# An antibody Fv against a YCII-related domain-containing protein

An arginine on one strand of the target, a YCII-related domain-containing protein, offers a binder a positive charge, hydrogen bonding and a long side chain to lean against. The antibody Fv followed here starts out using all of these. Every structure and binding effect described below is predicted by computation, not measured.

Target sequence: MRFDQHTVVLLGRPDDPPELPLDAADRIQQAHLAHQAGLVEQGAVLAAGPFLDGDDPRFTGFAVLSVDPQMARELYANDPAVSAGQLVARVLSWQVPEGVLRFAEVPVPTAMLETASGD

Starting design: VH: EVQLVESGGGLVKPGGSLRLSCAASGFNISDYFMHWVRQTPEKRLEWVATILAVLDVTYFPDSVKGRFTISRDNAKNSLYLQMNSLRAEDTAVYYCARDGISKENGLRVPFLVWGQGTTVTVSS VL: DIVMTQTPLSLSVTPGQPASISCKSSQRLDMLDELNRLNWYLQKPGQSPQLLIYYASNRFSGVPDRFSGSGSGTDFTLKISRVEAEDVGVYYCMQHKKLPYTFGGGTKVEIK

Folding the sequences together gives this model.
Amino acid sequence: MRFDQHTVVLLGRPDDPPELPLDAADRIQQAHLAHQAGLVEQGAVLAAGPFLDGDDPRFTGFAVLSVDPQMARELYANDPAVSAGQLVARVLSWQVPEGVLRFAEVPVPTAMLETASGD
Amino acid sequence: EVQLVESGGGLVKPGGSLRLSCAASGFNISDYFMHWVRQTPEKRLEWVATILAVLDVTYFPDSVKGRFTISRDNAKNSLYLQMNSLRAEDTAVYYCARDGISKENGLRVPFLVWGQGTTVTVSS
Amino acid sequence: DIVMTQTPLSLSVTPGQPASISCKSSQRLDMLDELNRLNWYLQKPGQSPQLLIYYASNRFSGVPDRFSGSGSGTDFTLKISRVEAEDVGVYYCMQHKKLPYTFGGGTKVEIK
């Protein structure tokens, strides 16, 4: 049996994060979102998003990457939220059977959602 | 070649002010976390200030908060520490330091690069 | 603040013999990523501090393999398997889990 290997990044809350000035929190959040969007555009992040719920509130988000774990650590070390001590990134290797998961080469257009709702 | 060169140290009376400079070469100062770390006459190392990459968010320990300011001038590729209301306990060698990312494993490493230091003496 | 306690305060070592330095933190230095945010630095006489070990056990590039770091949680150790003359100086541990970043008091290593 052949397998596909993916790098997964779990994002979570650090212990005792540094205090932020009011305007800095918004700037860091916007920089974080821009960094994530850049990784998607480059093809390094195949899918990503926040957790809505969970048994462990320390974990806040999840990403699947196309790069190896060492490159994933480098990419997330440069995430403004991670470098500002506001997020922690845990990098894991994940194996799935070959071909079970497929990722879109570009973001799925909103037109597909509109088509699904037409009755 | 990555280098950090501090200057601006000297003798100052209590209550006085002094501005330290750190000239960076071999990298763009705006791309890295930059810090000041001081070494007291007793050889203790103490973190003094941090400025984040890009966003210019700054942090200080309580011992200097409100008296010290860290800033950078990207055009001059230089880091500054403005020290006001100086006290005898501020006497130290002041080092400029930079973070890095390890190429072996991608981990961010605080205080990876250090300058040679500049001496500040606060004495009557 | 996280208090870092180093022992011993000084070591006098015969060349070629091992040395061991302890660093204990008042709080755990790991987080959900299981990385211990503990670095070791060496300050040789007349020089600035230089990185030896990062995240408890990773040897920085160019550091001789006679240096090794170990430990987790609150207890950390730097070992030198065979001390050489160039290893003299003051060794510091430093935590970077939370602000303020704090250093141990230092361990002076000398050759006798």
């Amino acid at each position: 049996m052949r397998f596909d290997q993916h790098t997964v990044v779990l994002l979570g809350r650090p212990d005792d994060p540094p205090e932020l000035p009011l305007d800095a929190a918004d700037r860091i959040q916007q920089a974080h979102l821009a960094h994530q969007a850049g990784l998607v555009e480059q093809g390094a992040v195949l899918a990503a998003g926040p957790f809505l719920d969970g048994d462990d509130p320390r974990f806040t988000g999840f990403a699947v990457l196309s790069v190896d774990p060492q490159m994933a650590r480098e990419l997330y070390a440069n995430d403004p939220a991670v470098s500002a001590g506001q997020l922690v990134a845990r990098v894991l290797s994940w194996q799935v059977p070959e071909g079970v998961l497929r990722f879109a080469e570009v973001p799925v257009p909103t037109a597909m959602l509109e088509t699904a709702s037409g009755d | 070649e990555v280098q950090l060169v501090e200057s601006g140290g000297g003798l100052v009376k209590p209550g006085g002010s002094l501005r330290l400079s750190c000239a960076a070469s071999g990298f763009n100062i705006s791309d890295y976390f930059m810090h000041w770390v001081r070494q007291t006459p007793e050889k203790r190392l103490e973190w003094v200030a941090t400025i984040l990459a890009v966003l210019d968010v700054t942090y200080f320990p309580d011992s200097v908060k409100g008296r010290f300011t860290i800033s950078r001038d990207n055009a001059k590729n230089s880091l500054y520490l403005q020290m006001n209301s100086l006290r005898a306990e501020d006497t130290a060698v002041y080092y400029c330091a930079r973070d890095g990312i390890s190429k072996e494993n991608g981990l961010r490493v605080p205080f990876l690069v250090w300058g040679q230091g500049t001496t500040v003496t606060v004495s009557s | 603040d996280i208090v870092m306690t180093q022992t011993p305060l000084s070591l006098s070592v015969t060349p070629g013999q091992p040395a061991s330095i302890s660093c204990k933190s008042s709080q755990r230095l790991d987080m959900l990523d299981e990385l211990n945010r503990l670095n070791w630095y060496l300050q040789k006489p007349g020089q600035s501090p230089q990185l030896l070990i990062y995240y408890a056990s990773n040897r920085f590039s160019g550091v001789p393999d006679r240096f090794s770091g170990s430990g987790s949680g609150t207890d950390f150790t730097l070992k030198i398997s065979r001390v050489e003359a160039e290893d003299v100086g003051v060794y510091y541990c430093m935590q970077h889990k939370k602000l303020p970043y704090t250093f141990g008091g230092g361990t002076k290593v000398e050759i006798k």

HC and LC mark the binder's heavy and light chains, and residues without a prefix are the target's. Numbering is sequential along each chain.

That arginine is R90, which CDR-L1 meets alongside V88 and F59. CDR-L3 lies along the loop from D15 to P18, CDR-H2 reaches I28 and A84, and CDR-H3 faces the helix from Q70 to N78.

## 1. HC N105T

HC N105T ranks higher than the start and becomes the working design. The asparagine in CDR-H3 only grazes Q70 and R73, whereas the threonine makes a backbone hydrogen bond to R73. Nearby, HC K103 gains a salt bridge with E74. The branched threonine may favor a loop shape that suits this helix.

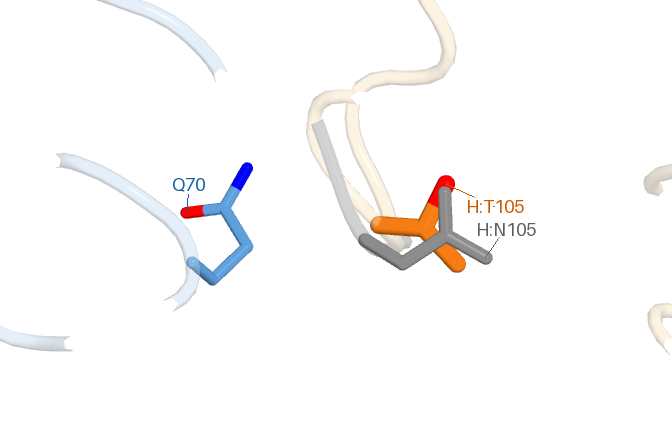
HC N105T near Q70, with the old side chain gray, the new one orange and the target blue. In every panel, a dashed line is a polar contact in that particular model; the text counts only contacts that most of the models share.

## 2. HC Y59I

With HC Y59I, the design ranks far lower. The CDR-H2 tyrosine rests against P18 and hydrogen-bonds to the E19 backbone, while the mutant cannot be placed reliably. Isoleucine is hydrophobic, but probably cannot stand in for a flat ring against proline and a hydroxyl that reaches the backbone.

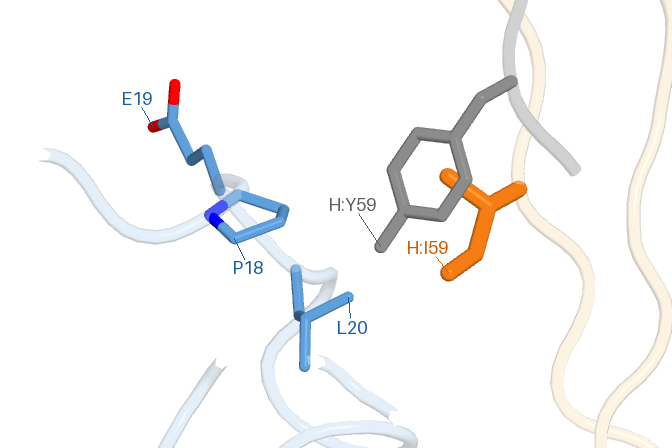
HC Y59I beside P18, E19 and L20.

## 3. HC K103A

HC K103A is less likely to bind, by the model. The backbone hydrogen bond from this CDR-H3 position to Q70 survives, but the salt bridge with E74 goes with the lysine. That charge pair therefore appears to contribute.

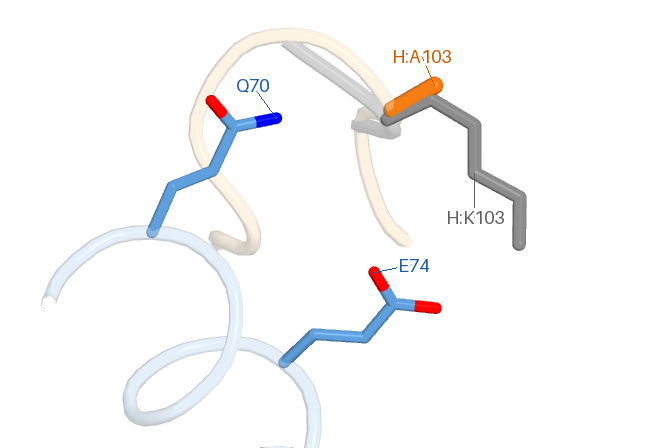
HC K103A with Q70 and E74.

## 4. HC L55K

The HC L55K mutant ranks far below the working design. Leucine in CDR-H2 makes a nonpolar contact with I28, and with lysine no dependable binding arrangement emerges. A likely reason is the cost of pulling a charge out of water to sit against a hydrophobic side chain.

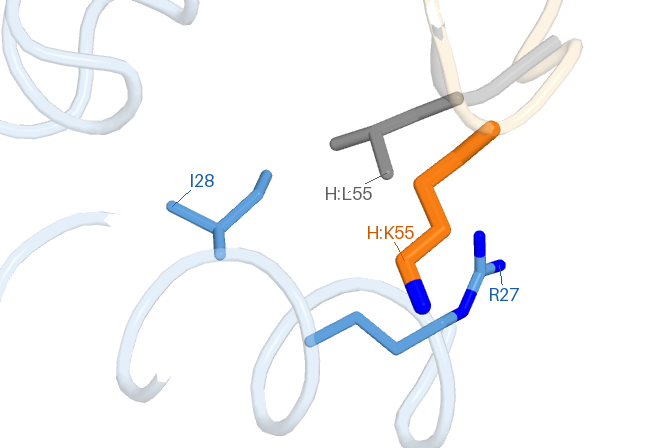
HC L55K laid onto the working design's pose, near R27 and I28.

## 5. HC G106H

HC G106H makes binding much less likely in the model. This CDR-H3 glycine lightly brushes Q70, R73, E74 and A77, and the histidine mutant has no trustworthy placement. With the loop so near the helix, there may be no room for a ring.

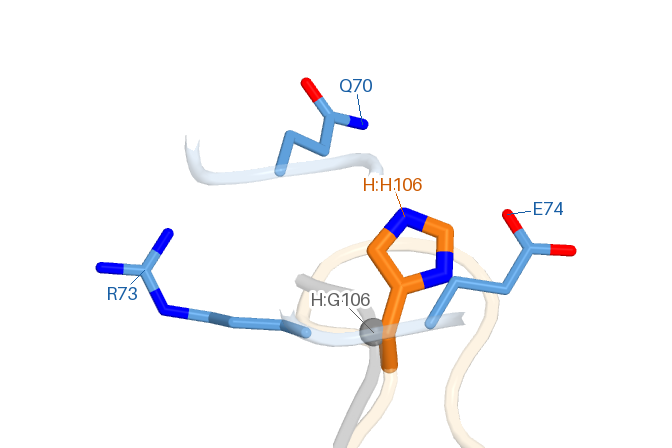
HC G106H facing Q70, R73 and E74.

## 6. HC G106N

HC G106N also ranks far lower. Glycine's light contact with the helix again gives way to an uncertain complex, although asparagine is smaller than histidine. Either space is very tight, or the loop may need backbone angles that glycine adopts most easily.

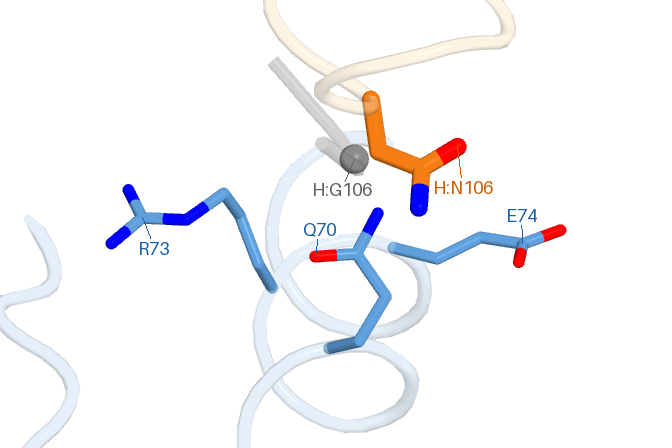
HC G106N facing Q70, R73 and E74.

## 7. LC D30R

Reversing a CDR-L1 charge with LC D30R sends the design far down the ranking. The aspartate has only a marginal contact with D15, and the mutant's position on the target is unresolved. The contacts do not explain so large a drop, though the negative charge may matter to the loop itself.

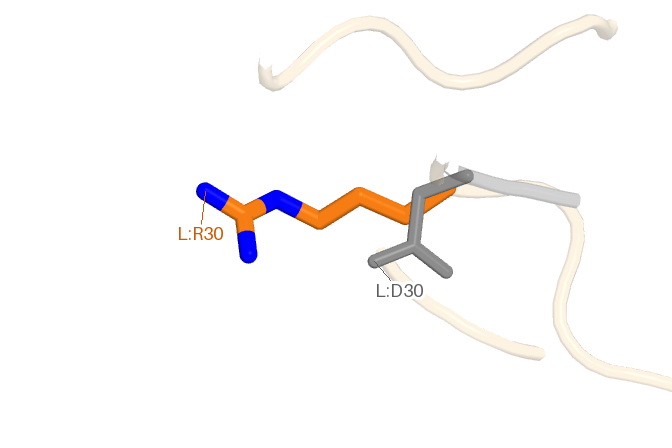
LC D30R laid onto the working design's pose, with no target residue close enough to draw.

## 8. LC L32H

By the model, LC L32H is far less likely to bind. This CDR-L1 leucine nestles among G12, R58, F59 and V88 while its backbone hydrogen-bonds to R90. Histidine yields no reliable complex, plausibly because a rigid, polar ring fits poorly in a largely nonpolar recess.

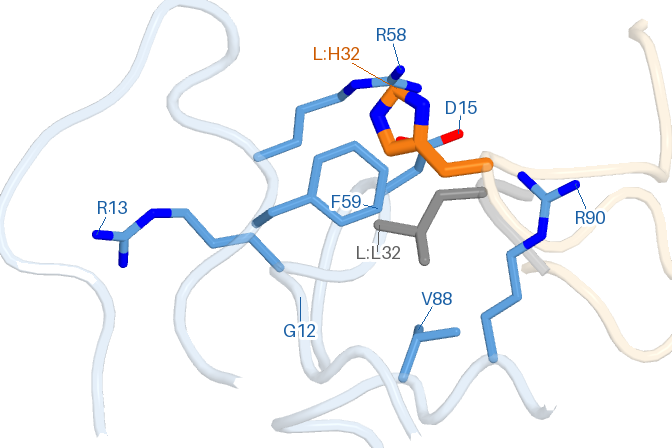
LC L32H laid onto the working design's pose, among residues including G12, R58, F59, V88 and R90.

## 9. HC K103Y

HC K103Y ranks far lower than the working design. Lysine supplies the salt bridge with E74 and a backbone hydrogen bond to Q70, whereas the tyrosine mutant cannot be positioned with confidence. Alanine also removes the charge but costs less, so the ring's bulk is probably an added burden.

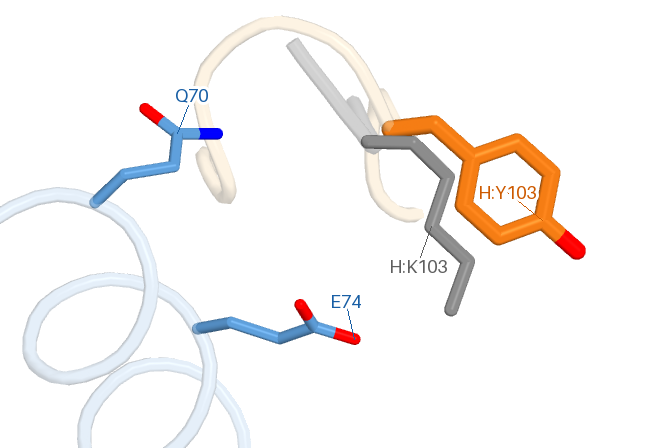
HC K103Y with Q70 and E74.

## 10. LC D33G

Removing a side chain with LC D33G lowers the ranking sharply. The aspartate lies against V88 and R90, and the glycine mutant finds no well-defined placement. Glycine gives up that contact surface and may also loosen CDR-L1 right beside LC L32.

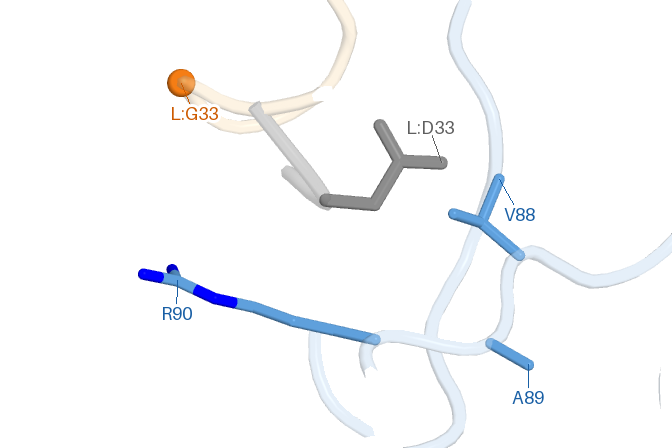
LC D33G laid onto the working design's pose, beside V88, A89 and R90.

## 11. HC T105R

HC T105R is predicted to be much less likely to bind. Threonine's backbone hydrogen-bonds to R73, but with arginine the complex is too uncertain to read. Both threonine and asparagine allow a defined interface, which suggests that a long, positive side chain is crowded here or repelled by R73.

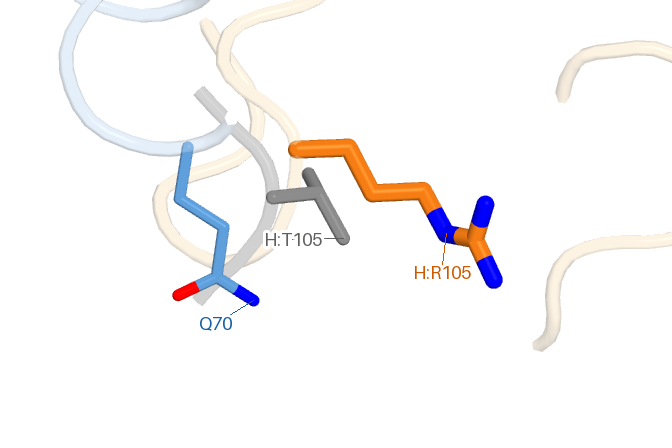
HC T105R near Q70.

## 12. HC G106L

HC G106L ranks far lower. Where glycine skims the helix from Q70 to A77, leucine leaves no credible arrangement. Aromatic, polar and aliphatic replacements fare alike, pointing to size or backbone geometry more than to any one chemistry.

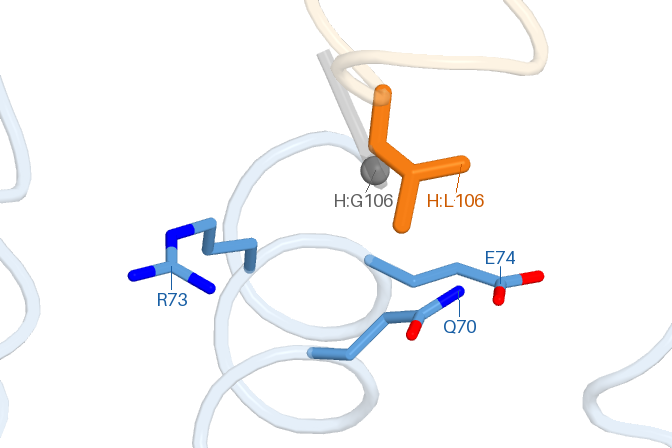
HC G106L facing Q70, R73 and E74.

## 13. LC D30E

LC D30E ranks higher and joins HC N105T in the working design. Aspartate only grazes D15, and glutamate has no consistent target contact at all. Elsewhere, LC M31 gains contact with V88, while LC K97 loses its packing and salt bridge with D15.

The benefit seems indirect, perhaps a shift of CDR-L1 toward V88. Together with the arginine mutant, this suggests that the position prefers an acid.

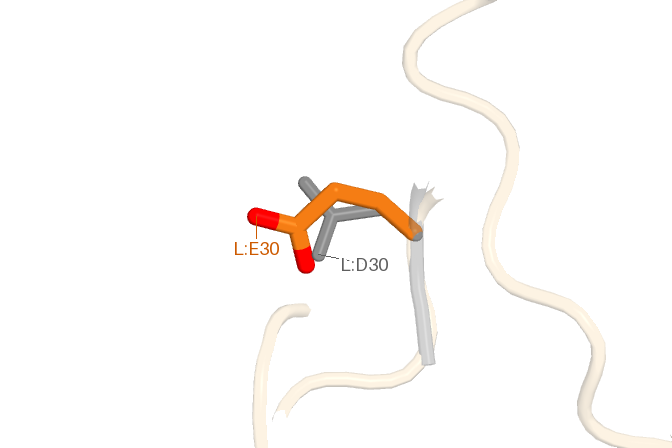
LC D30E, with no target residue close enough to draw.

## 14. HC F33N

The model finds HC F33N more likely to bind, and the mutation is carried forward. Phenylalanine in CDR-H1 presses against S83, which asparagine hardly reaches. In exchange, HC V54 now meets I28 and P80, and HC L55 meets A24. Removing the ring may let CDR-H2 settle onto this nonpolar patch, so the gain seems to lie away from the mutated residue.

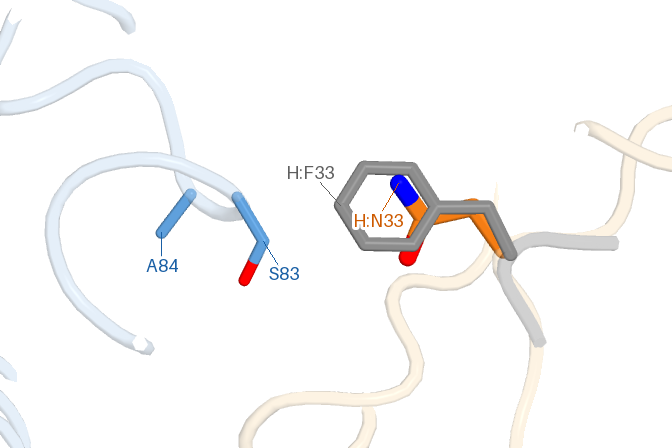
HC F33N beside S83 and A84.

## 15. HC Y59K

HC Y59K falls far below the updated working design. Lysine keeps the hydrogen bond to the E19 backbone but loses the contact with P18. The HC K103 salt bridge with E74 and the LC L32 contact with V88 also disappear.

A new hydrogen bond from HC N33 to the S83 backbone and new packing of LC E34 against R90 do not compensate. As with isoleucine, the missing ring is the likely cause.

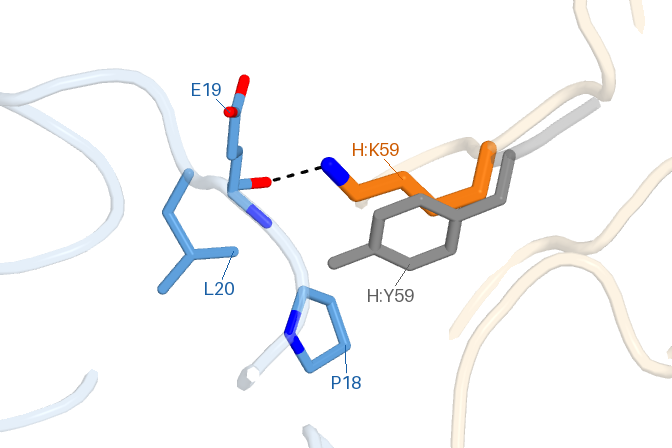
HC Y59K beside P18, E19 and L20.

## 16. HC V57M

HC V57M leaves the ranking about level and is not kept. Valine in CDR-H2 touches P21, and the longer methionine also reaches L20 and I28. The added contact brings no clear benefit, possibly because holding a flexible side chain still has its own cost.

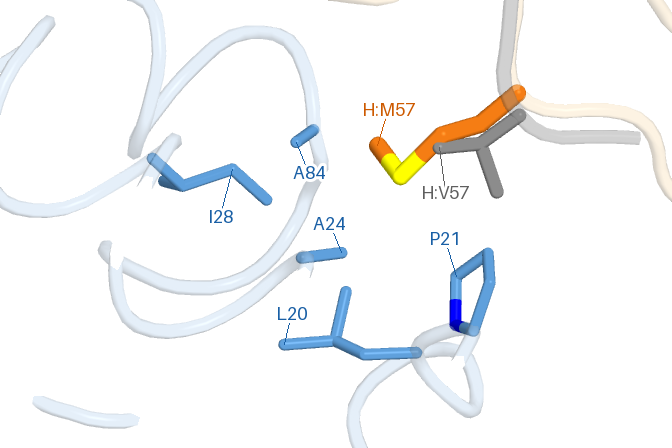
HC V57M among L20, P21, A24, I28 and A84.

## The final design

The best design is mutant 14, which carries HC N105T, LC D30E and HC F33N. It ranks far higher than the start, and its interface is predicted with confidence.

Final sequence: VH: EVQLVESGGGLVKPGGSLRLSCAASGFNISDYNMHWVRQTPEKRLEWVATILAVLDVTYFPDSVKGRFTISRDNAKNSLYLQMNSLRAEDTAVYYCARDGISKETGLRVPFLVWGQGTTVTVSS VL: DIVMTQTPLSLSVTPGQPASISCKSSQRLEMLDELNRLNWYLQKPGQSPQLLIYYASNRFSGVPDRFSGSGSGTDFTLKISRVEAEDVGVYYCMQHKKLPYTFGGGTKVEIK

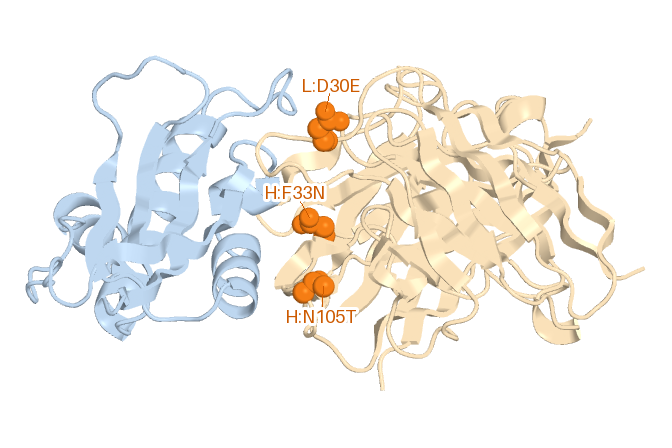
The final complex, with the target pale blue, the binder pale orange and side chains that differ from the start as orange spheres.

## What this target wants from a binder

Around V88 and R90, the predictions favor a nonpolar leucine at LC 32 and aspartate over glycine at LC 33. At LC 30 they prefer an acid, glutamate above aspartate, despite its lack of a steady partner. LC E34 and LC K98 form modelled salt bridges with R90 and D16, respectively, though no mutant tests them.

Along the helix from Q70 to N78, they favor lysine at HC 103 to pair with E74, a compact threonine at HC 105 and glycine at HC 106. Against P18 they favor the tyrosine ring at HC 59. The patch of A24, I28 and P80 suits nonpolar side chains at HC 54 and HC 55, apparently helped by the smaller asparagine at HC 33, while extra length at HC 57 adds no clear benefit.

The predictions disfavor charged or polar replacements for HC L55 and LC L32, losing the ring at HC 59 or the charge at HC 103, arginine at LC 30, and added bulk where CDR-H3 runs close to the helix.